Q: What is the target, and where does the binder sit?

A: It is a Bradyrhizobium response regulator, possibly just one domain. The binder, a nanobody, covers a mostly helical patch of hydrophobic and acidic residues. All structures and binding changes here are computed, not measured.

Q: The target is MTLSIFLVEDEAVIRMMIADMVESLGHQIAAEAGDIDPALELARSAAFDFAIIDMNLHGLMSFPIADAIAARHIPFIFASGYDSARAADRHQKVLVLQKPFTIDRLQSAIHEAVQAQRN

The starting nanobody is QVQLVESGGGLVQAGGSLRLSCAASGYTDTISVVGWFRQAPGKEREGVAAMRSRSGETLYADSVKGRFTISRDKGKNTVYLQMDSLKPEDTATYYCAALTITPSLSSRIHWGQGTQVTVSS

Computed backbone of the complex, before any changes:
Amino acid sequence: MTLSIFLVEDEAVIRMMIADMVESLGHQIAAEAGDIDPALELARSAAFDFAIIDMNLHGLMSFPIADAIAARHIPFIFASGYDSARAADRHQKVLVLQKPFTIDRLQSAIHEAVQAQRN
Amino acid sequence: QVQLVESGGGLVQAGGSLRLSCAASGYTDTISVVGWFRQAPGKEREGVAAMRSRSGETLYADSVKGRFTISRDKGKNTVYLQMDSLKPEDTATYYCAALTITPSLSSRIHWGQGTQVTVSS
């Protein structure tokens, strides 16, 4: 199954590495963003099947982006650094993938998030 | 495994140039993305430039666009960072980093030991 993925990550080199992992898994990058406002615009309007959303963007929580994606019923995961902020109550069941992560951990997280949405 | 060794750092006057080298050895065919990060004292490590191995696509941090150029020597498994018009705020330890992805979809980010760049005003 090939997914069309929206990727939100503020550090550009890390974003390229994650995109490369996504493509190596046989998926496609539909859109990318590094800041809250462009990410929110894309979350509301862009076509994608799945999203990977950094929880912290330039020191701000990405929950408005997650809200927009959830409202469209599109599955997603959070990516988070070492000292993860806790997800808002409305996103407590969303899988959080701890950075740095490996491609096999990314594959498993995507699979689990897709399966959870279908059930 | 992949090993990364940086060289070419040093002290340079503002407006000057340096060229950093990153020599890769080991299972270098698994390198999928290679690039440069830097860390100044008391600051978080930040990405500077990167290149996808297959396509040659490059990316730069906004703070270095137009001044820094990432390139590679295909025959020597060496990646370069040409740094022109250097500013005191470019002072940092510069690290080479590589994302490896094996055919069995195992991955890892490898880091070099770093090379110091000091730009005096």

How are designs compared?

A: Each is compared with the reference, the best design so far. Changes are always to the binder, and numbering runs sequentially along each chain.

Q: The first design changes Ala50 to Ile, Leu59 to Gln and Ser107 to Ile. Ala50 touches target Val13, Leu59 touches Ala12, Val13 and Met16, and Ser107 hydrogen-bonds to the Ile103 backbone. Does this hurt predicted binding?

A: Yes, badly, and no reliable pose emerges. Crowding at 50, polarity at 59 or a lost hydrogen bond could each contribute.

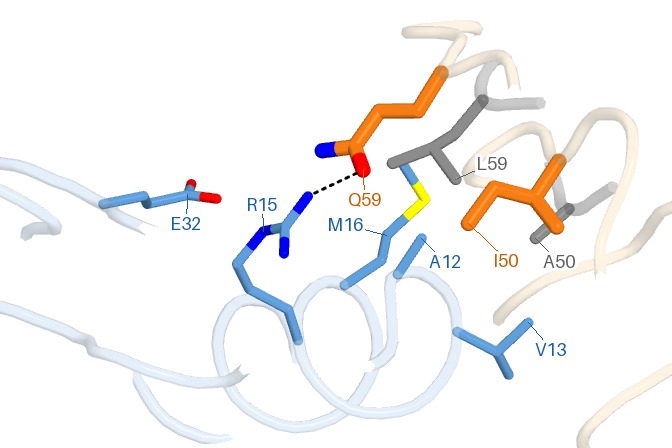
Leu59 to Gln and Ala50 to Ile near target Ala12, Val13 and Met16, with old side chains gray, new ones orange and target residues blue. Here and below, any dashes link polar atoms that lie close in one sampled model; only those that persist from model to model count as bonds in the text.

Q: Next come Ser32 to Gly and Leu99 to Gln. Ser32 hydrogen-bonds to target Asp20, and Leu99 rests against Met17 and Met21. Which way does predicted binding move?

A: Upward, making this the reference. Gly32 only grazes Asp20, but binder Ile101 now reaches it. Gln99 keeps both methionine contacts and adds a hydrogen bond to the Met17 backbone, which may offset the one lost.

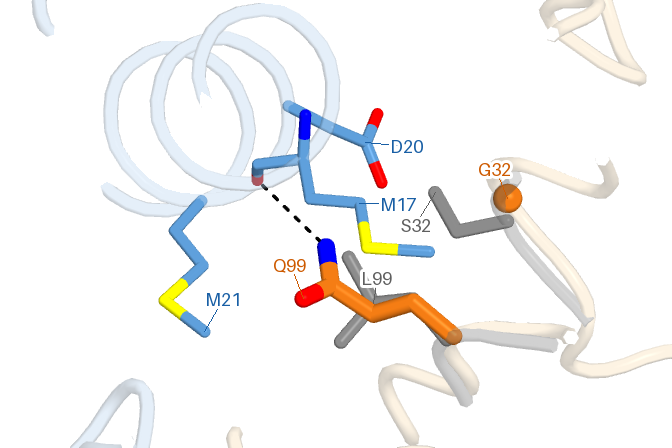
Leu99 to Gln and Ser32 to Gly beside target Met17, Asp20 and Met21.

Q: Take Val33 to Arg, Leu59 to Tyr and Ile101 to Ser. Val33 touches target Met16, Met17 and Asp20, Leu59 covers Ala12, Val13 and Met16, and Ile101 meets Asp20, Met21, Ser24 and Ile103. Beneficial, detrimental or neutral?

A: Strongly detrimental in the prediction, with no dependable pose. Three aliphatic side chains become charged or more polar, probably disrupting hydrophobic packing.

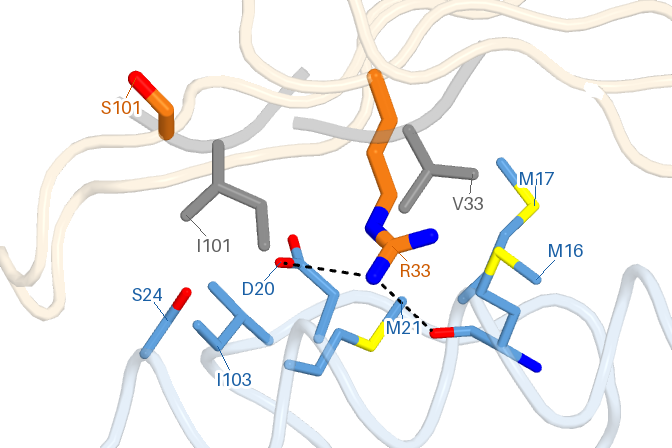
Val33 to Arg and Ile101 to Ser near target Met16, Met17, Met21 and Ile103.

Q: Binder Arg52 touches target Met16 and forms salt bridges with Asp20 and Glu23, while Gln99 bonds to Met17. Do Arg52 to Lys and Gln99 to Leu enhance predicted binding?

A: No, it is greatly diminished. Lys52 keeps Met16 and Glu23 but loses Asp20, and Leu99 packs without the hydrogen bond. Lysine's single amino group may span two acids less well than arginine's broad guanidinium.

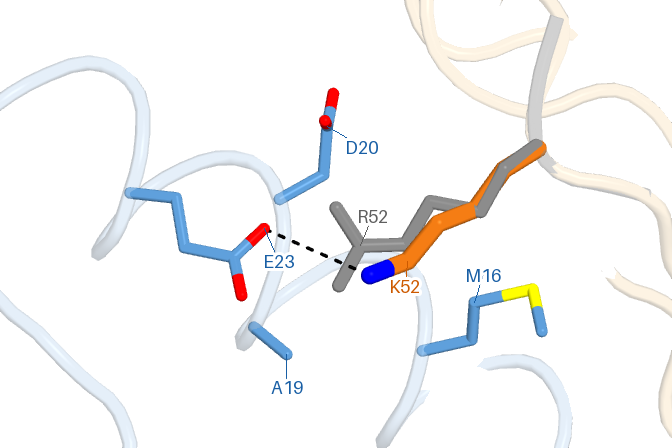
Arg52 to Lys beside target Met16, Asp20 and Glu23.

Q: Now Val33 to Gly, Ala50 to Met and Gln99 to Trp, where the old residues cover target Val13, Met16, Met17, Asp20 and Met21. Is predicted binding increased, decreased or unchanged?

A: Sharply decreased, and the placement is uncertain. Glycine could leave a cavity, while the two larger residues could crowd the helix.

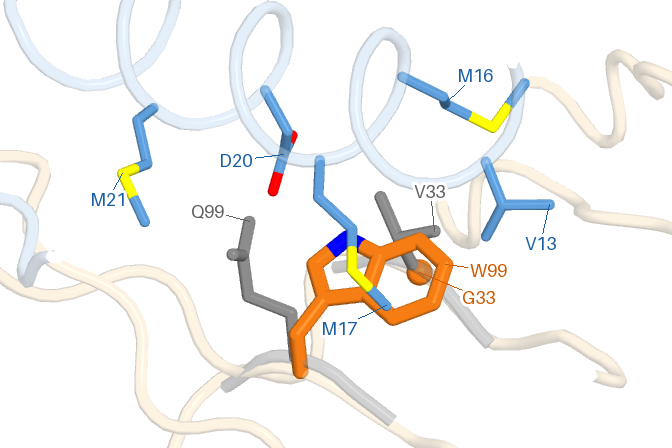
Gln99 to Trp and Val33 to Gly, overlaid on the reference pose, near target Met16, Met17 and Met21.

Q: Gln99 touches target Met17 and Met21, and Ile101 touches Asp20, Met21, Ser24 and Ile103. With Gln99 to Leu and Ile101 to Leu, is the binder predicted to be better?

A: No, far worse, without a trustworthy pose. Leu99 already works in the starting complex, so suspicion falls on 101, where branching may matter as well as hydrophobicity.

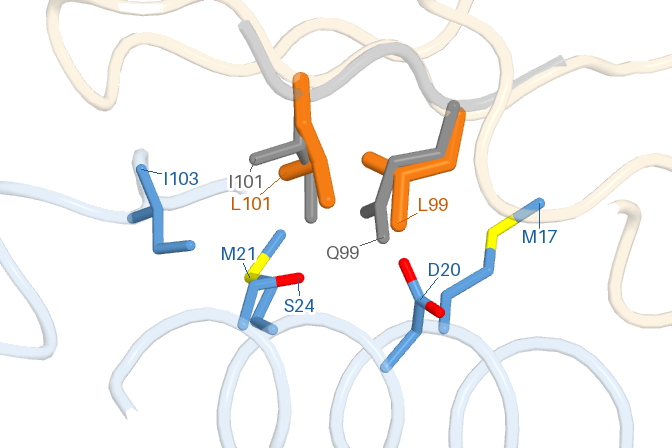
Ile101 to Leu and Gln99 to Leu near target Met17, Met21 and Ile103.

Q: Consider Ala50 to Phe, Met51 to Val and Ile101 to Gln. Ala50 meets target Val13, Met51 grazes Met16, and Ile101's partners include Met21 and Ile103. Is predicted binding harmed?

A: Yes, severely, and no convincing complex forms. A ring may not fit at 50, and glutamine may suit the hydrophobic neighbors of 101 poorly.

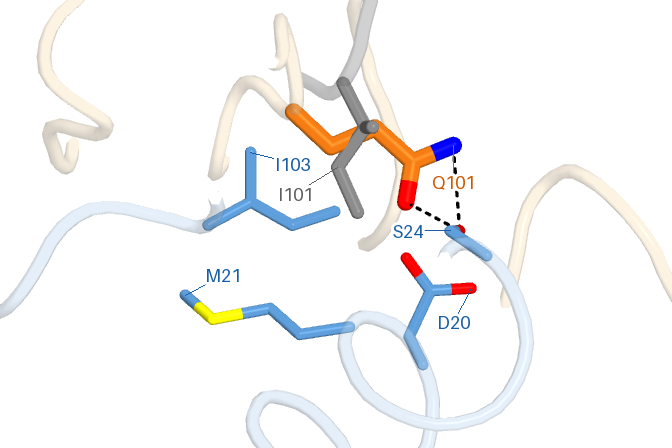
Ile101 to Gln beside target Asp20, Met21, Ser24 and Ile103.

Q: What about Thr28 to Ile, Leu59 to Val and Gln99 to Leu? Thr28 has no lasting contact, Leu59 covers target Ala12, Val13 and Met16, and Gln99 bonds to Met17. In which direction does predicted binding go?

A: Upward, and this becomes the reference. Ile28 makes no steady contact, Val59 keeps all three partners, Leu99 packs against Met17 and Met21, and binder Phe37 gains Met17. The smaller valine may allow closer seating, though no change is isolated. Evidently the hydrogen bond at 99 is dispensable.

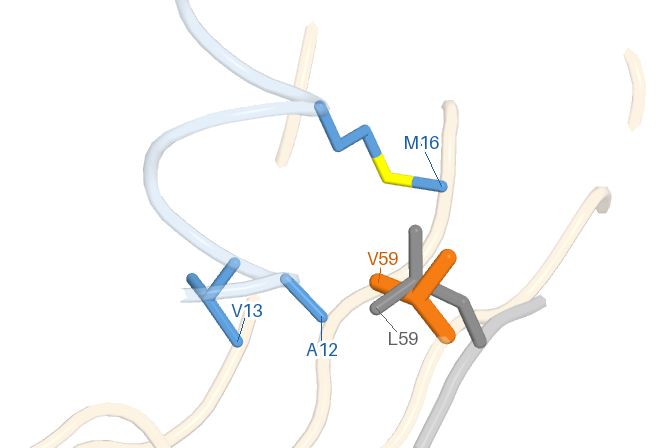
Leu59 to Val against target Ala12, Val13 and Met16.

Q: Binder Ser107 bonds to the backbone of target Ile103, and Ile109 brushes Met17. Which label fits Ser107 to Asn with Ile109 to Leu: beneficial, detrimental or neutral?

A: Detrimental, by the prediction. Asn107 keeps the bond and adds Thr102, and Leu109 packs against Met17. These added contacts do not explain the decline.

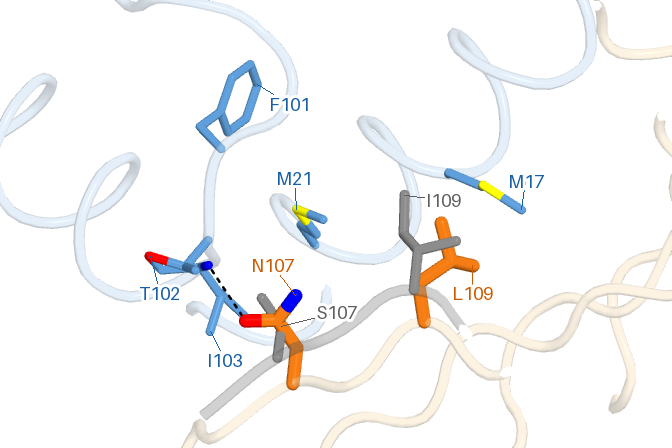
Ser107 to Asn and Ile109 to Leu near target Met17, Thr102 and Ile103.

Q: Val59 covers target Ala12, Val13 and Met16, while Ser106 skims Ile103. Is predicted binding enhanced by Val59 to Trp and Ser106 to Tyr?

A: No, it falls steeply and the pose is unresolved. Tryptophan is plausibly too bulky where valine fits, though the tyrosine may contribute.

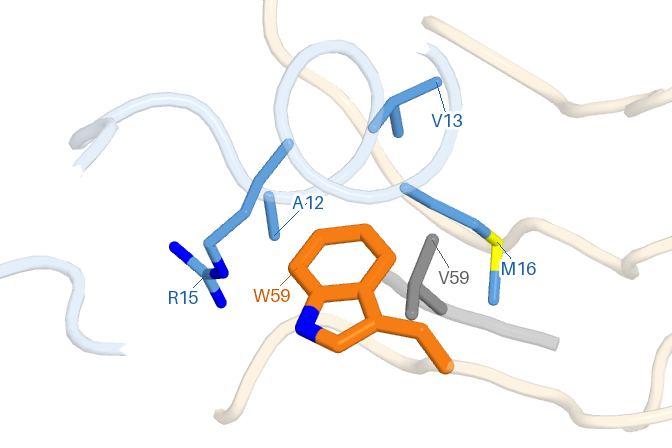
Val59 to Trp near target Ala12, Val13, Arg15 and Met16.

Q: Next are Arg52 to Phe and Ser106 to Asp. Arg52 touches target Met16 and Ala19 and pairs with Asp20 and Glu23, and Ser106 skims Ile103. Does predicted binding increase, decrease or hold?

A: It decreases greatly. Phe52 touches Met16 and Asp20, Asp106 stays peripheral, and binder Glu57 loses Met16. A neutral ring cannot replace the salt bridges, which is the likely cost.

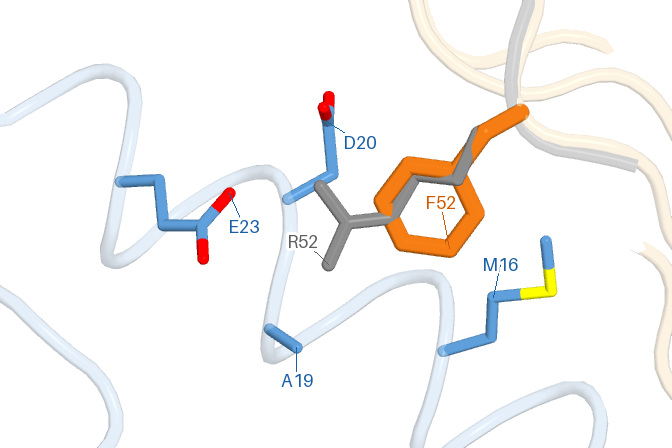
Arg52 to Phe beside target Met16, Asp20 and Glu23.

Q: Suppose Val33 to Ile, Ala50 to Phe and Arg52 to Phe, replacing contacts with target Val13, Met16, Met17, Ala19, Asp20 and Glu23. Is this predicted to bind better?

A: No, much worse, with no credible pose. It probably combines crowding with the loss of charge pairing.

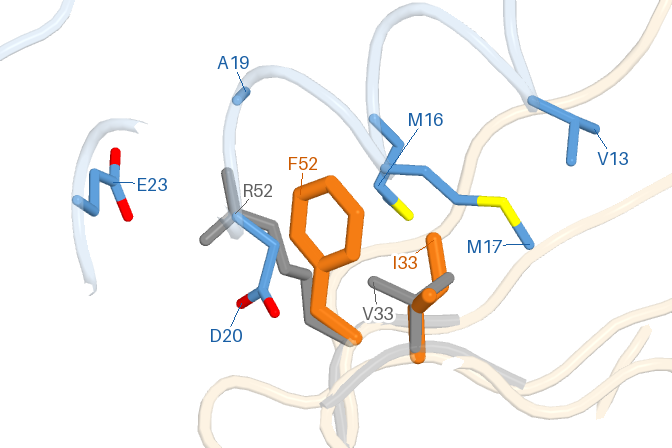
Arg52 to Phe and Val33 to Ile, overlaid on the reference pose, near target Met16, Asp20 and Glu23.

Q: Arg52 pairs with target Asp20 and Glu23, and both it and Glu57 touch Met16. Do Arg52 to Ala and Glu57 to Phe weaken predicted binding?

A: Yes, greatly. Ala52 hardly reaches Met16, and binder Phe37 loses Ile14. Phe57 keeps Met16, but that packing apparently cannot make up for the missing salt bridges.

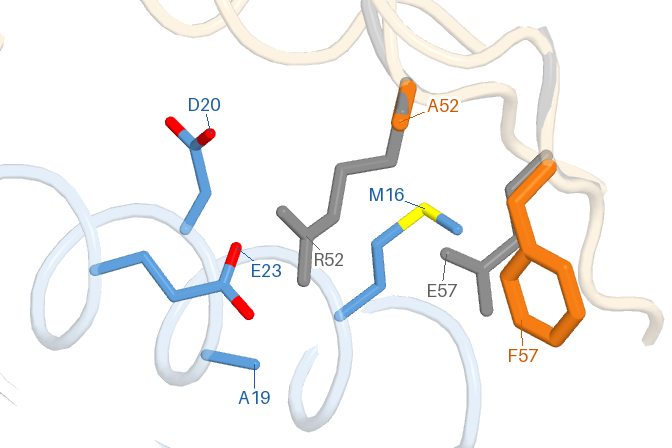
Arg52 to Ala and Glu57 to Phe near target Met16, Asp20 and Glu23.

Q: Gly32 grazes target Asp20, and Thr100 has no stable contact. Where do Gly32 to Arg and Thr100 to Glu take predicted binding?

A: Upward, giving a new reference. Arg32 forms a salt bridge with Asp20 and a hydrogen bond with Ser24, while Glu100 makes no steady contact. Binder Ile101 loses Asp20 and Leu105 loosens from Ile103. The added charge pairing probably outweighs those losses, though arginine is not tested alone.

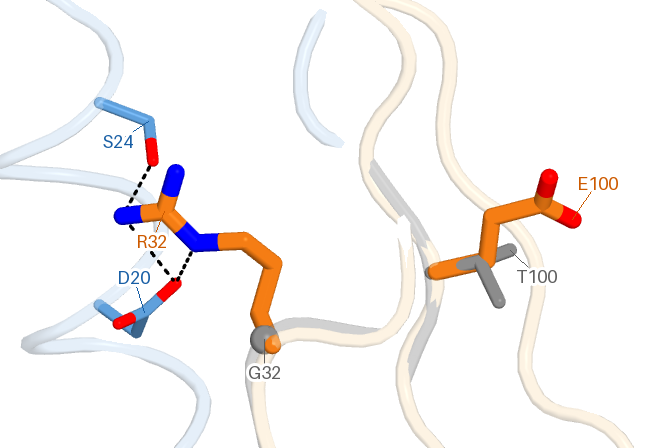
Gly32 to Arg and Thr100 to Glu, with target Asp20 and Ser24.

Q: Take Ile28 to Thr, Val33 to Ile and Val59 to Leu. Ile28 lacks steady contacts, Val33 meets target Met16, Met17 and Asp20, and Val59 meets Ala12, Val13 and Met16. Beneficial, detrimental or neutral?

A: Predicted to be very detrimental. Ile33 keeps its partners, but Leu59 loses Val13. Elsewhere, binder Glu57 loses Met16, Leu99 loses Met21, Leu105 regains Ile103, and Glu46 nears the like-charged target Glu11. Two extra carbons may shift a snug interface.

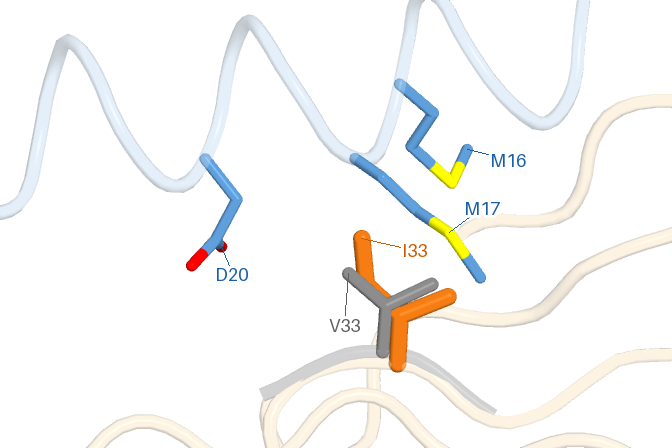
Val33 to Ile against target Met16, Met17 and Asp20.

Q: Binder Glu57 rests on target Met16, which Thr58 only brushes. Do Glu57 to Asp and Thr58 to Val enhance predicted binding?

A: No, it is essentially unaltered, so the reference stays. Both new residues merely graze Met16, suggesting that the packing at 57 matters little.

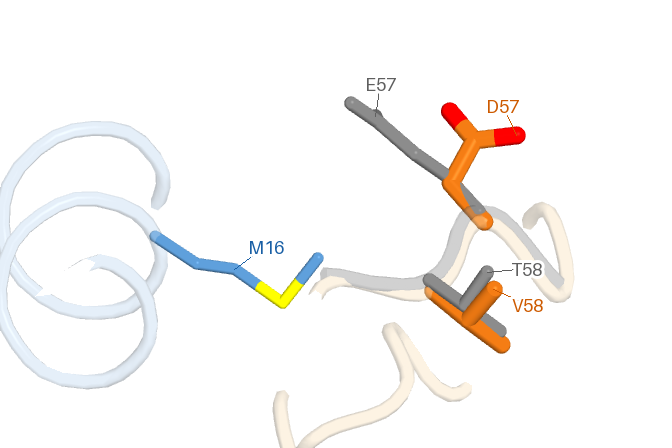
Glu57 to Asp and Thr58 to Val beside target Met16.

Q: Consider Arg52 to Lys, Leu105 to Ile and Ser106 to Asp. Arg52 bridges target Asp20 and Glu23, while the other two lightly touch the area around Ile103. Is predicted binding increased, decreased or unchanged?

A: Heavily decreased. Lys52 touches Met16 but forms neither salt bridge, while Ile105 and Asp106 remain marginal. Positive charge alone seems insufficient at 52.

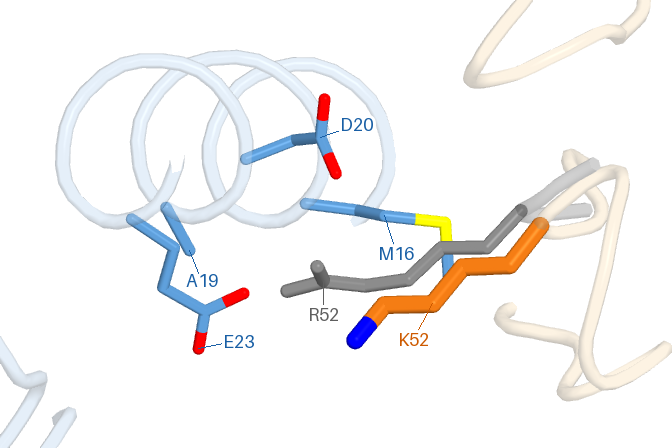
Arg52 to Lys near target Met16, Asp20 and Glu23.

Q: Which design is best overall?

A: The one carrying Thr28 to Ile, Ser32 to Arg, Leu59 to Val and Thr100 to Glu. It has a confidently modelled interface and is predicted to bind far better than the start.

Its sequence is QVQLVESGGGLVQAGGSLRLSCAASGYIDTIRVVGWFRQAPGKEREGVAAMRSRSGETVYADSVKGRFTISRDKGKNTVYLQMDSLKPEDTATYYCAALEITPSLSSRIHWGQGTQVTVSS

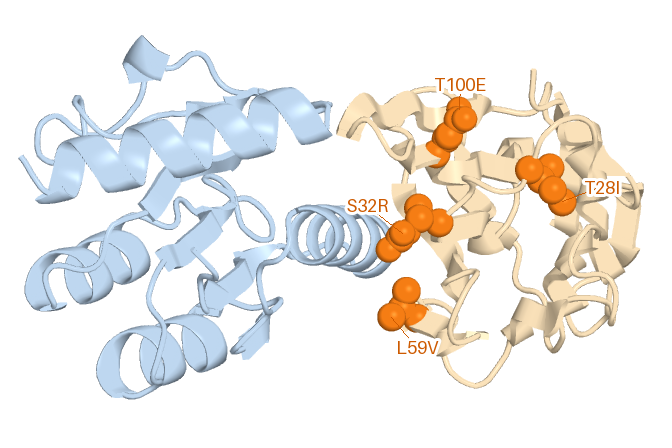
The final complex, with the target pale blue, the binder pale orange and side chains that differ from the start as orange spheres.

Q: What does this target want from a binder?

A: The predictions favor close hydrophobic packing along target Val13, Met16, Met17 and Met21, supplied by binder Val33, Phe37, Ala50, Val59, Leu99 and Ile101. Beside that strip, they favor Arg52 spanning target Asp20 and Glu23, and Arg32 reaching Asp20 and Ser24. Binder Gly47 and Ser107 add hydrogen bonds to target Glu11 and Ile103, while 57 and 58 tolerate modest changes.

Because changes come in groups, individual blame is uncertain. Still, the predictions argue against replacing Arg52, Val33 or Ile101, even conservatively, and against enlarging the side chains at 50 and 59.